Designing an antibody Fv against nucleoside diphosphate kinase

This site on nucleoside diphosphate kinase sets oily side chains among acids and bases. A binder must cover the nonpolar surface while finding partners for the polar groups it takes out of water.

Target sequence: MSFETTLVLIKPDAIQRNLSGKIINRIENTGLKIVGLKMIKIDKKLAKKHYQEHQEKPFFENLVDFISSSPVLAIAISGPNSIQKIRTLMGQTNPLDSPPGTIRGDYGIDLERNLIHGSANDSDALRELELFFDKKEIQNFKKSIDEWTGWTTEA

Starting Fv: VH: EVQLVESGPALVKPTQTLTLTCSFSGFSLDTDYIGLSWIRQPPGKALEWLALILYYKKKDYITYSSSLKTRLTISKDTSKSQVVLTMTNMDPVDTATYYCARRFENPTEGEDGLDLWGRGTLVTVSS VL: QPVLTQPPSASGTPGQRVTISCSGSSSNIGNSSVSWYQQVPGTAPKLLIYGNSNRQSGVPDRFSGSKSATSASLAISGLQSEDEADYYCAAGDIKSGEYDVFGGGTKLTVL

Modelled complex:
């Protein structure tokens, strides 16, 4: 349908387990376009904004501590239906419920150590991209395979 | 099989204390991010959330509806596979169908809900 | 009484698309994910949508959810007679700490 951009975080557990390359490969195999990629250390302020809906819940501080415990890879991914495609590729939030062939089903440990975050919907993607990326860090470019992956545009 | 069954008195007199039991089977309430809520629905009216008992890191965390918290107590006995709700000083306006429901939290993705419901038990408060 | 506002009723004919709105505030829908429940009269509620837009297992594709700012919407496309039910939205409230604040419910009639 319309081109959309989603946020992916390769989370501390995936970084510490040396899974970032495998995850990036899985993302590229979908035909979606990586339009931003950086390694960052998420500070406590940013982590609390990211998890703000849980601020009154008993597990809030653990979530904040976890996501800020190691550098992560923040990735901006564009393409038709990118938000849903990434969420399908990730699998279900709990790896025990995730099918084989998904990132979480193949490599995930448990609900907390589930490797990857992907924006849930278009409003979350917009908010999360603003949290993690400056406008200048998002690239707009053509790839040779765009006509094969549904990126067809008038040139 | 995974299920929840509410039990308790069908009739309660005004000022009495209501005790409801939710019996659960086929899953554990000693699982992180899993909890049990009570919800009521007066006849012909909307759902009203009452309480939650949520397990996280070997502890139970309890939250009550702000408007009813002074009247409510929730407890869990995993050895009996039961959650108990007590509501004091019952009044005819408390007549409702009372449901227990399992709550899940997927906090890394901002997902939550009541994914398993009992059939409910009607409690009538009348003299 | 409900903090989230839903229209008390909605209607449509078979095959039409119907939307049910749910209005809240920054402390609930604006900062917490929305779930939707279907209640066929005489039965317990059943989860349809969680995390604003995810369908629960077994829920048909014609049900979809969305959220914008402090409002959420349930859409039912290809309306069928069995979709006649009451529909409730729910969200947590980060100001009060309450986990499930329900809307007032919408009675959907299929004409």
């Amino acid at each position: 349908m319309s081109f959309e951009t989603t946020l992916v975080l390769i989370k501390p557990d995936a970084i510490q387990r040396n899974l970032s390359g495998k995850i990036i490969n899985r993302i590229e195999n979908t035909g979606l376009k990586i339009v931003g990629l950086k390694m960052i250390k998420i500070d406590k302020k940013l982590a609390k904004k990211h998890y703000q809906e849980h601020q009154e819940k008993p597990f809030f501080e653990n979530l904040v501590d976890f996501i800020s415990s190691s550098p992560v890879l923040a990735i901006a991914i564009s393409g038709p239906n990118s938000i849903q495609k990434i969420r399908t590729l990730m699998g279900q939030t709990n790896p025990l419920d995730s099918p084989p062939g998904t990132i979480r089903g193949d490599y995930g440990i448990d609900l907390e150590r589930n490797l990857i975050h992907g924006s849930a919907n278009d409003s979350d993607a917009l908010r999360e991209l603003e949290l993690f990326f400056d406008k200048k860090e998002i690239q707009n470019f053509k790839k040779s395979i765009d006509e094969w992956t549904g990126w067809t545009t008038e040139a | 099989e995974v299920q929840l069954v509410e039990s308790g008195p069908a009739l309660v007199k005004p000022t009495q204390t209501l005790t409801l039991t939710c019996s659960f089977s086929g899953f554990s309430l000693d699982t992180d991010y899993i909890g049990l809520s009570w919800i009521r629905q007066p006849p012909g009216k909307a759902l009203e959330w009452l309480a939650l008992i949520l397990y996280y890191k070997k502890k139970d965390y309890i939250t009550y509806s702000s408007s009813l918290k002074t009247r409510l107590t929730i407890s869990k006995d995993t050895s009996k596979s039961q959650v108990v709700l007590t509501m004091t000083n019952m009044d005819p306006v408390d007549t409702a169908t009372y449901y227990c429901a399992r709550r899940f939290e997927n906090p890394t993705e901002g997902e939550d809900g009541l994914d398993l419901w009992g059939r409910g038990t009607l409690v009538t408060v009348s003299s | 009484q409900p903090v989230l506002t839903q229209p008390p009723s909605a209607s449509g004919t078979p095959g039409q698309r119907v939307t049910i709105s749910c209005s809240g505030s920054s402390s609930n829908i604006g900062n917490s994910s929305v779930s939707w429940y279907q209640q066929v009269p005489g039965t317990a509620p059943k989860l349809l949508i969680y995390g604003n837009s995810n369908r629960q297992s077994g829920v048909p594709d014609r049900f979809s959810g969305s959220k914008s700012a402090t409002s959420a919407s349930l859409a039912i496309s290809g309306l069928q007679s069995e979709d006649e039910a009451d529909y409730y939205c729910a969200a947590g409230d980060i100001k009060s700490g309450e986990y499930d604040v329900f809307g007032g419910g919408t009675k959907l009639t299929v004409l």

Binder residues carry H: for the heavy chain or L: for the light chain, and target residues have no prefix. Numbering is sequential along each chain. All structures and effects described here come from computation, not experiment.

At the start, CDR-H1 and CDR-H2 cover Pro58 and Phe59, acids in CDR-H3 pair with Lys57, Arg87 and Arg104, and the light chain lies along Gln52 to Lys57. Each step mutates the running best and is compared with it.

The first mutation, H:Thr108His in CDR-H3, is predicted to leave the binder holding the target more tightly. Threonine hydrogen-bonds to Asn114, whereas histidine bonds to Lys11 and the Leu111 backbone. Its longer reach and ring nitrogens may suit these partners, although H:Glu109 loses its salt bridge to Arg87. This variant becomes the running best.

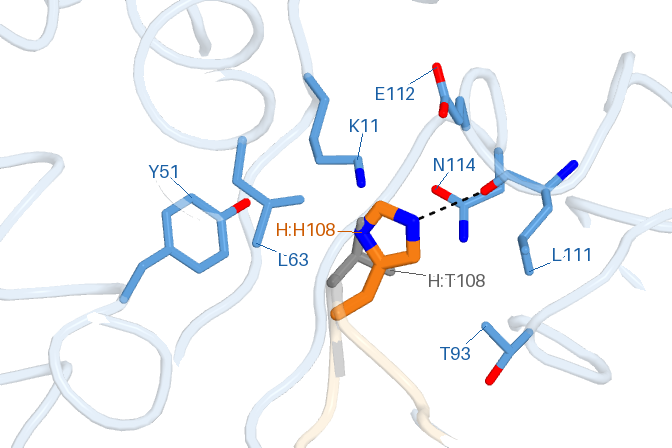
H:Thr108His near Lys11, Leu111 and Asn114, with the old side chain gray, the new one orange and target residues blue. The close-ups each come from a single predicted structure, whose polar contacts are dashed; some don't hold up in repeat predictions, and the text doesn't count them.

With H:Leu54Gly, H:Tyr56Phe and L:Ile94Leu together, the predicted grip loosens greatly. In CDR-H2, glycine gives up leucine's contact with Pro58, and phenylalanine lacks the hydroxyl that bonded to Asn62. In CDR-L3, leucine still touches Gln55 but loses the backbone hydrogen bond to it and the contact with Glu53. Any of these losses could contribute, and the set is discarded.

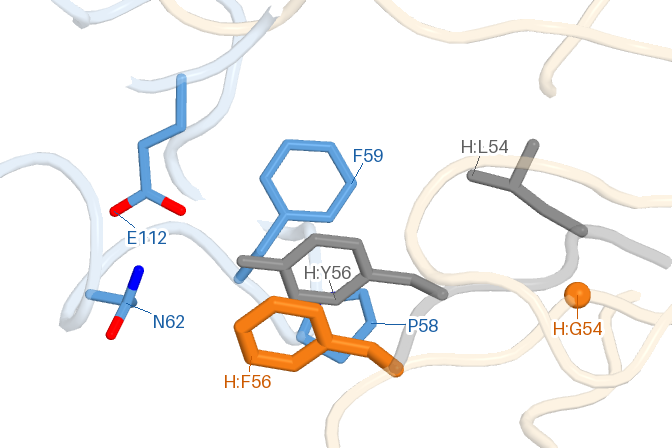
H:Tyr56Phe and H:Leu54Gly beside Pro58, Phe59 and Asn62.

If the binder is given H:Glu109Asp, it is expected to bind no differently. The shorter CDR-H3 acid keeps the salt bridge to Arg104 and the hydrogen bond to Thr93, and meets Arg87 through a backbone hydrogen bond. Either length seems able to deliver the carboxylate, and glutamate stays for now.

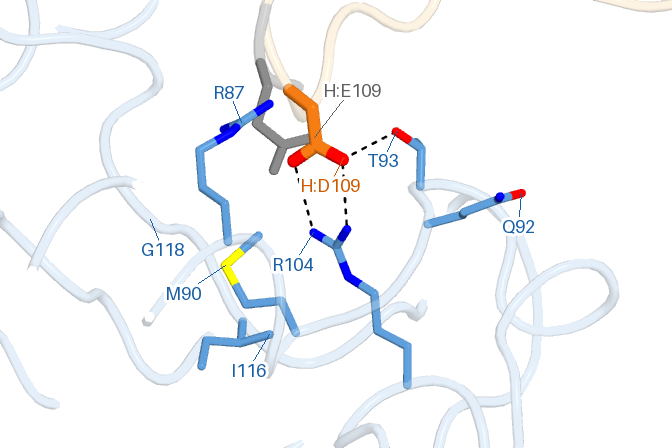
H:Glu109Asp with Arg87, Thr93 and Arg104.

Here H:Asn106Ser, L:Asn31Asp and L:Gly51Leu are examined together. Predicted binding is diminished. Serine keeps the hydrogen bond to Thr93 but covers less of it. In CDR-L1, aspartate loses asparagine's bond to Gln52 and puts negative charge near Glu53, a plausible penalty. A new backbone hydrogen bond between L:Leu51 and Asn121 evidently does not compensate, and none of the three is kept.

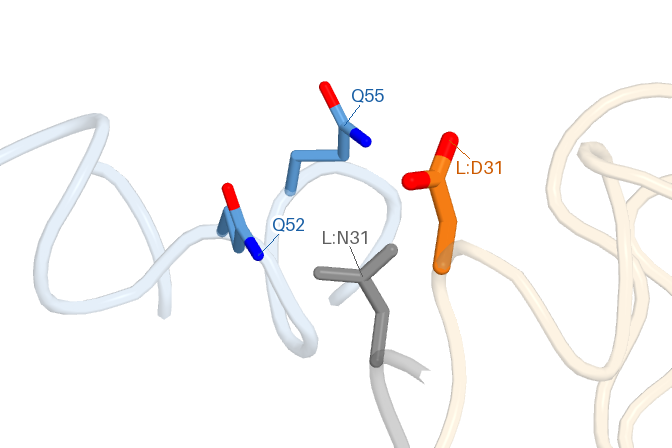
L:Asn31Asp near Gln52 and Gln55.

The variant with H:Tyr61Ser, H:His108Arg and L:Ser32Gly is predicted to bind less strongly than the running best. Arginine gives up histidine's hydrogen bonds and brings positive charge close to Lys11. H:Ser61 still touches Pro58, while L:Gly32 only grazes Glu53, against which serine had rested. Repulsion is a reasonable suspect, but it is not isolated, and the whole set is dropped.

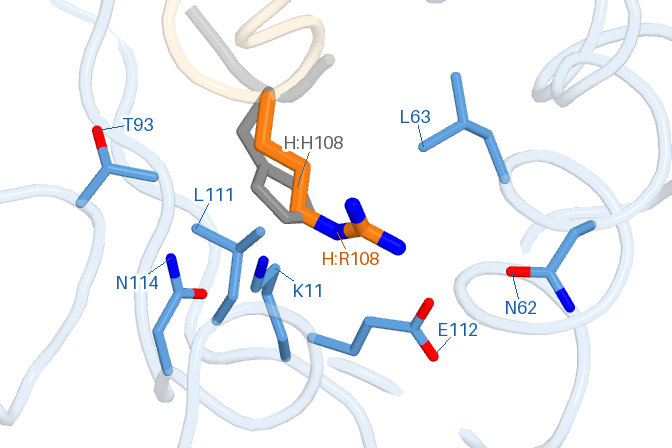
H:His108Arg among Lys11, Leu63 and Glu112.

The combination of H:Asn106Arg, H:Glu109Asp and L:Asn31Ile is expected to leave the binder holding the target more tightly. Arginine lies against Thr93 without asparagine's hydrogen bond, and aspartate preserves the pairing with Arg104. Isoleucine exchanges a hydrogen bond to Gln52 for broader contact with Gln52, Glu53 and Arg127. Since the aspartate was neutral alone, the gain presumably involves the other mutations or their interplay. All three enter the running best.

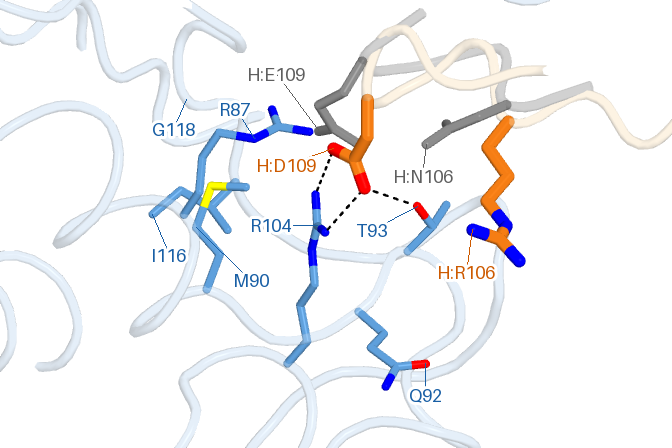
H:Glu109Asp and H:Asn106Arg near Arg87, Thr93 and Arg104.

The modelled grip of the L:Ile31Phe variant loosens sharply. The ring still meets Gln52 and Glu53 but touches Gln55 in place of Arg127. Nearby, L:Ser33 loses a backbone hydrogen bond to Glu53, and L:Ile94 loses contact with Gln52. A bulky, rigid ring may unsettle the light chain along this polar loop, so isoleucine is retained.

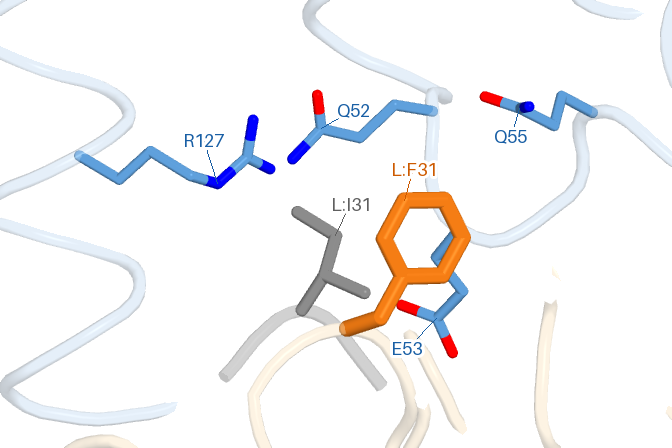
L:Ile31Phe with Gln52, Glu53, Gln55 and Arg127.

If the binder is given H:Glu105Asp, H:Pro107Leu and L:Tyr99Met, it is predicted to bind worse. Aspartate keeps the salt bridge to Lys57. Leucine, like proline, touches Phe59 and Leu63, and it also reaches Leu111 and Glu112, while methionine meets Glu56 instead of Lys57. These contacts do not clearly explain the decline, though removing proline may cost CDR-H3 some rigidity. The running best is unchanged.

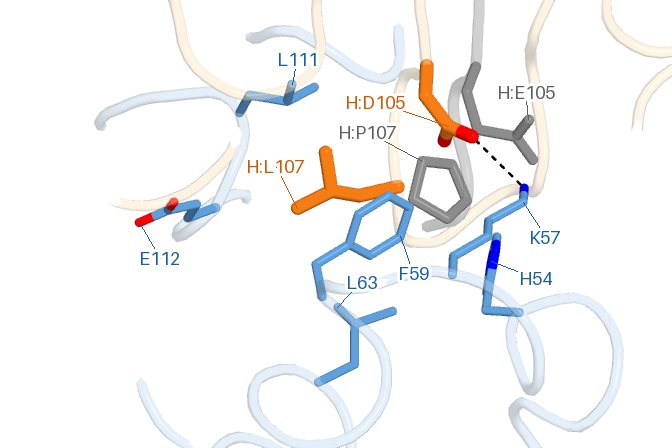
H:Pro107Leu and H:Glu105Asp near Lys57, Phe59, Leu63 and Leu111.

Here L:Tyr99Arg in CDR-L3 is examined. Predicted binding is enhanced by it. Arginine keeps tyrosine's contact with Lys57 and adds a hydrogen bond to the Glu56 backbone, as suits a long, flexible donor. Elsewhere H:His108 gains bonds to Lys11 and Tyr51, while H:Glu105 loses its salt bridge to Lys57, so the benefit may not be purely local. The mutation is carried forward.

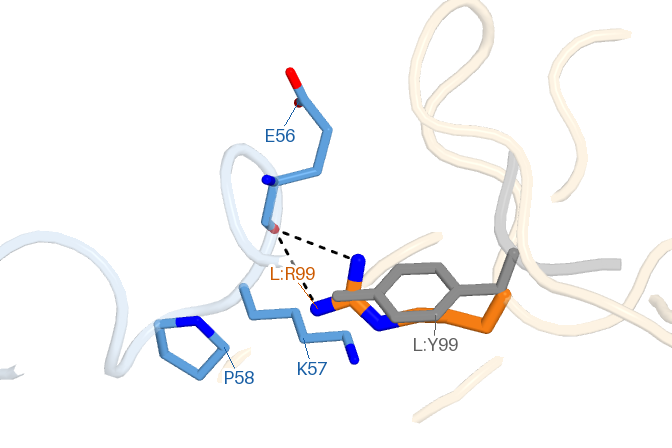
L:Tyr99Arg beside Glu56, Lys57 and Pro58.

The L:Arg99Trp variant is expected to bind less strongly than the running best. Tryptophan lies against Lys57 and Pro58 but forfeits the bond to the Glu56 backbone. With both aromatic residues trailing arginine, that bond appears to be worth more than ring contact. Arginine stays.

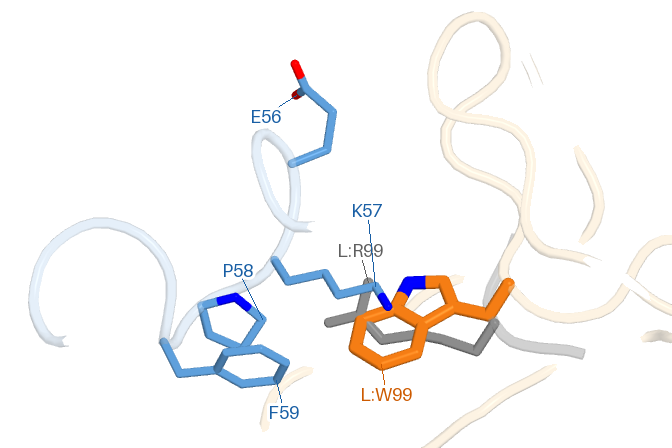
L:Arg99Trp against Glu56, Lys57 and Pro58.

The reversion H:His108Thr is predicted to leave the binder holding the target just as tightly. Threonine keeps the backbone hydrogen bond to His54 and bonds to Asn114, but gives up histidine's bonds to Lys11, Tyr51, Leu111 and Glu112 and its contact with Leu63 and Phe66. The contacts do not explain why this costs so little. Histidine remains, but its earlier advantage seems to depend on the surrounding sequence.

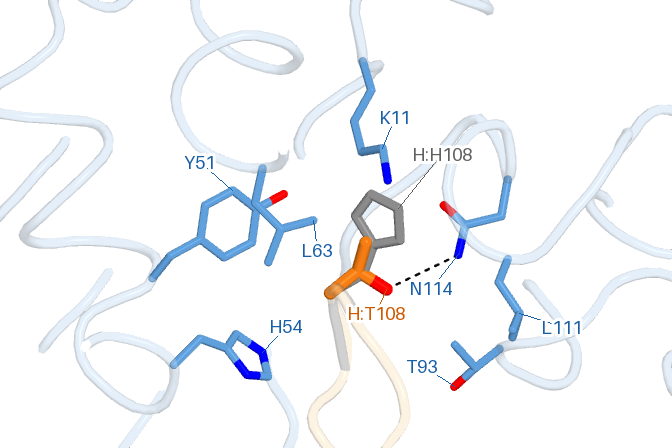
H:His108Thr among Lys11, Tyr51, His54 and Asn114.

The predicted grip of the H:Leu54Phe variant neither tightens nor loosens. Phenylalanine keeps leucine's contact with Pro58 and extends to Phe59. Other binder residues already cover Phe59, which may leave little to gain, and leucine is kept.

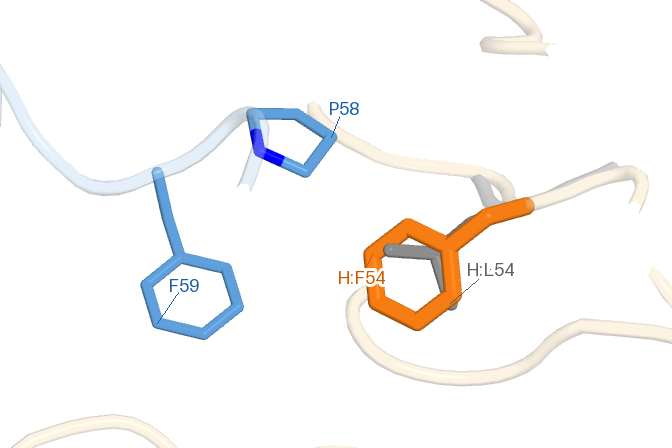
H:Leu54Phe beside Pro58 and Phe59.

If the binder is given H:Tyr61Gln, H:Gly110Thr and L:Gly97Asn, it is expected to bind far worse. Glutamine still touches Pro58 and adds a hydrogen bond to the Glu56 backbone. Where the glycines only brushed the target, threonine bonds to Glu53 and asparagine rests on Glu56, although H:Glu111 loses its salt bridge to Arg87. The added contacts do not account for so large a decline. Strain from replacing loop glycines or the loss of the tyrosine ring could be responsible, and the set is discarded.

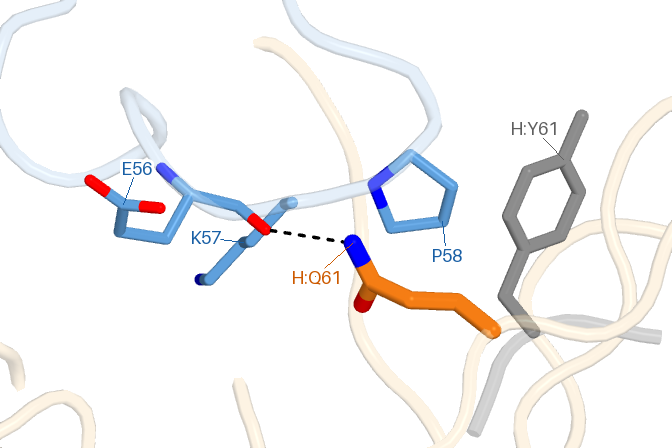
H:Tyr61Gln with Glu56, Lys57 and Pro58.

Here L:Ile31Ser is examined. Predicted binding is essentially unaffected. Isoleucine rests on Glu53 and Arg127, whereas serine only skims Gln52 and Glu53. Those isoleucine contacts thus seem dispensable, suggesting that phenylalanine suffered from its bulk rather than from leaving Arg127. The running best keeps isoleucine.

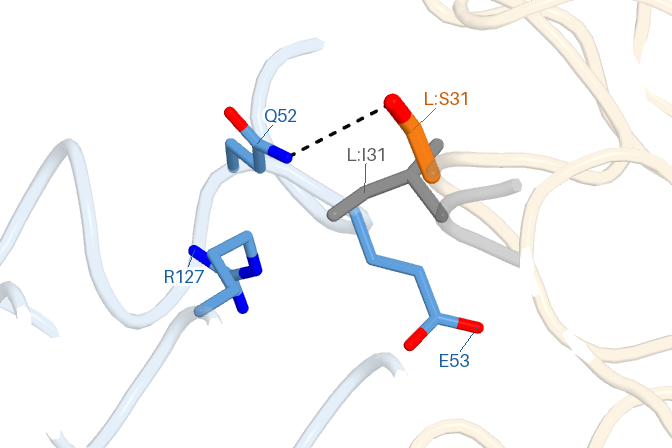
L:Ile31Ser near Gln52, Glu53 and Arg127.

The best design overall carries H:Asn106Arg, H:Thr108His, H:Glu109Asp, L:Asn31Ile and L:Tyr99Arg. It is predicted to bind far better than the starting Fv, and its interface is modelled with confidence.

Final Fv: VH: EVQLVESGPALVKPTQTLTLTCSFSGFSLDTDYIGLSWIRQPPGKALEWLALILYYKKKDYITYSSSLKTRLTISKDTSKSQVVLTMTNMDPVDTATYYCARRFERPHDGEDGLDLWGRGTLVTVSS VL: QPVLTQPPSASGTPGQRVTISCSGSSSNIGISSVSWYQQVPGTAPKLLIYGNSNRQSGVPDRFSGSKSATSASLAISGLQSEDEADYYCAAGDIKSGERDVFGGGTKLTVL

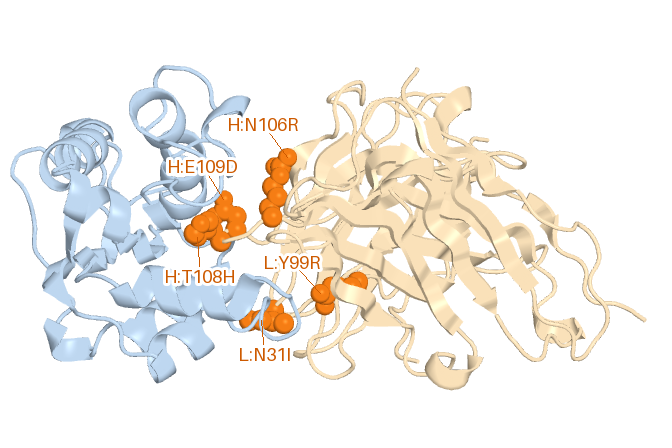
The whole final complex, with the target pale blue, the binder pale orange and side chains that differ from the start as orange spheres.

The predictions favor a binder that covers the nonpolar patch of Pro58, Phe59, Leu63 and Leu111 with rings and aliphatic side chains. H:Tyr33, H:Tyr56, H:Tyr61 and H:Pro107 do this work, along with leucine or phenylalanine at H:54. The target's bases are met by acids: glutamate or aspartate at H:109 for Arg104, H:Glu111 for Arg87 and H:Asp112 for Lys57. Position H:108 suits a hydrogen-bonding side chain, with histidine and threonine comparable in the final setting. In the light chain, L:Ile94 lies along Gln52 to Gln55, L:99 favors arginine reaching the Glu56 backbone, and L:31 accepts a modest, uncharged side chain such as isoleucine or serine.

The predictions argue most directly against phenylalanine at L:31 and aromatic rings at L:99. More tentatively, because these mutations were tested only in groups, they disfavor positive charge beside Lys11, negative charge at L:31 beside Glu53, trimming the side chains that cover Pro58, and replacing H:Pro107, H:Gly110 or L:Gly97.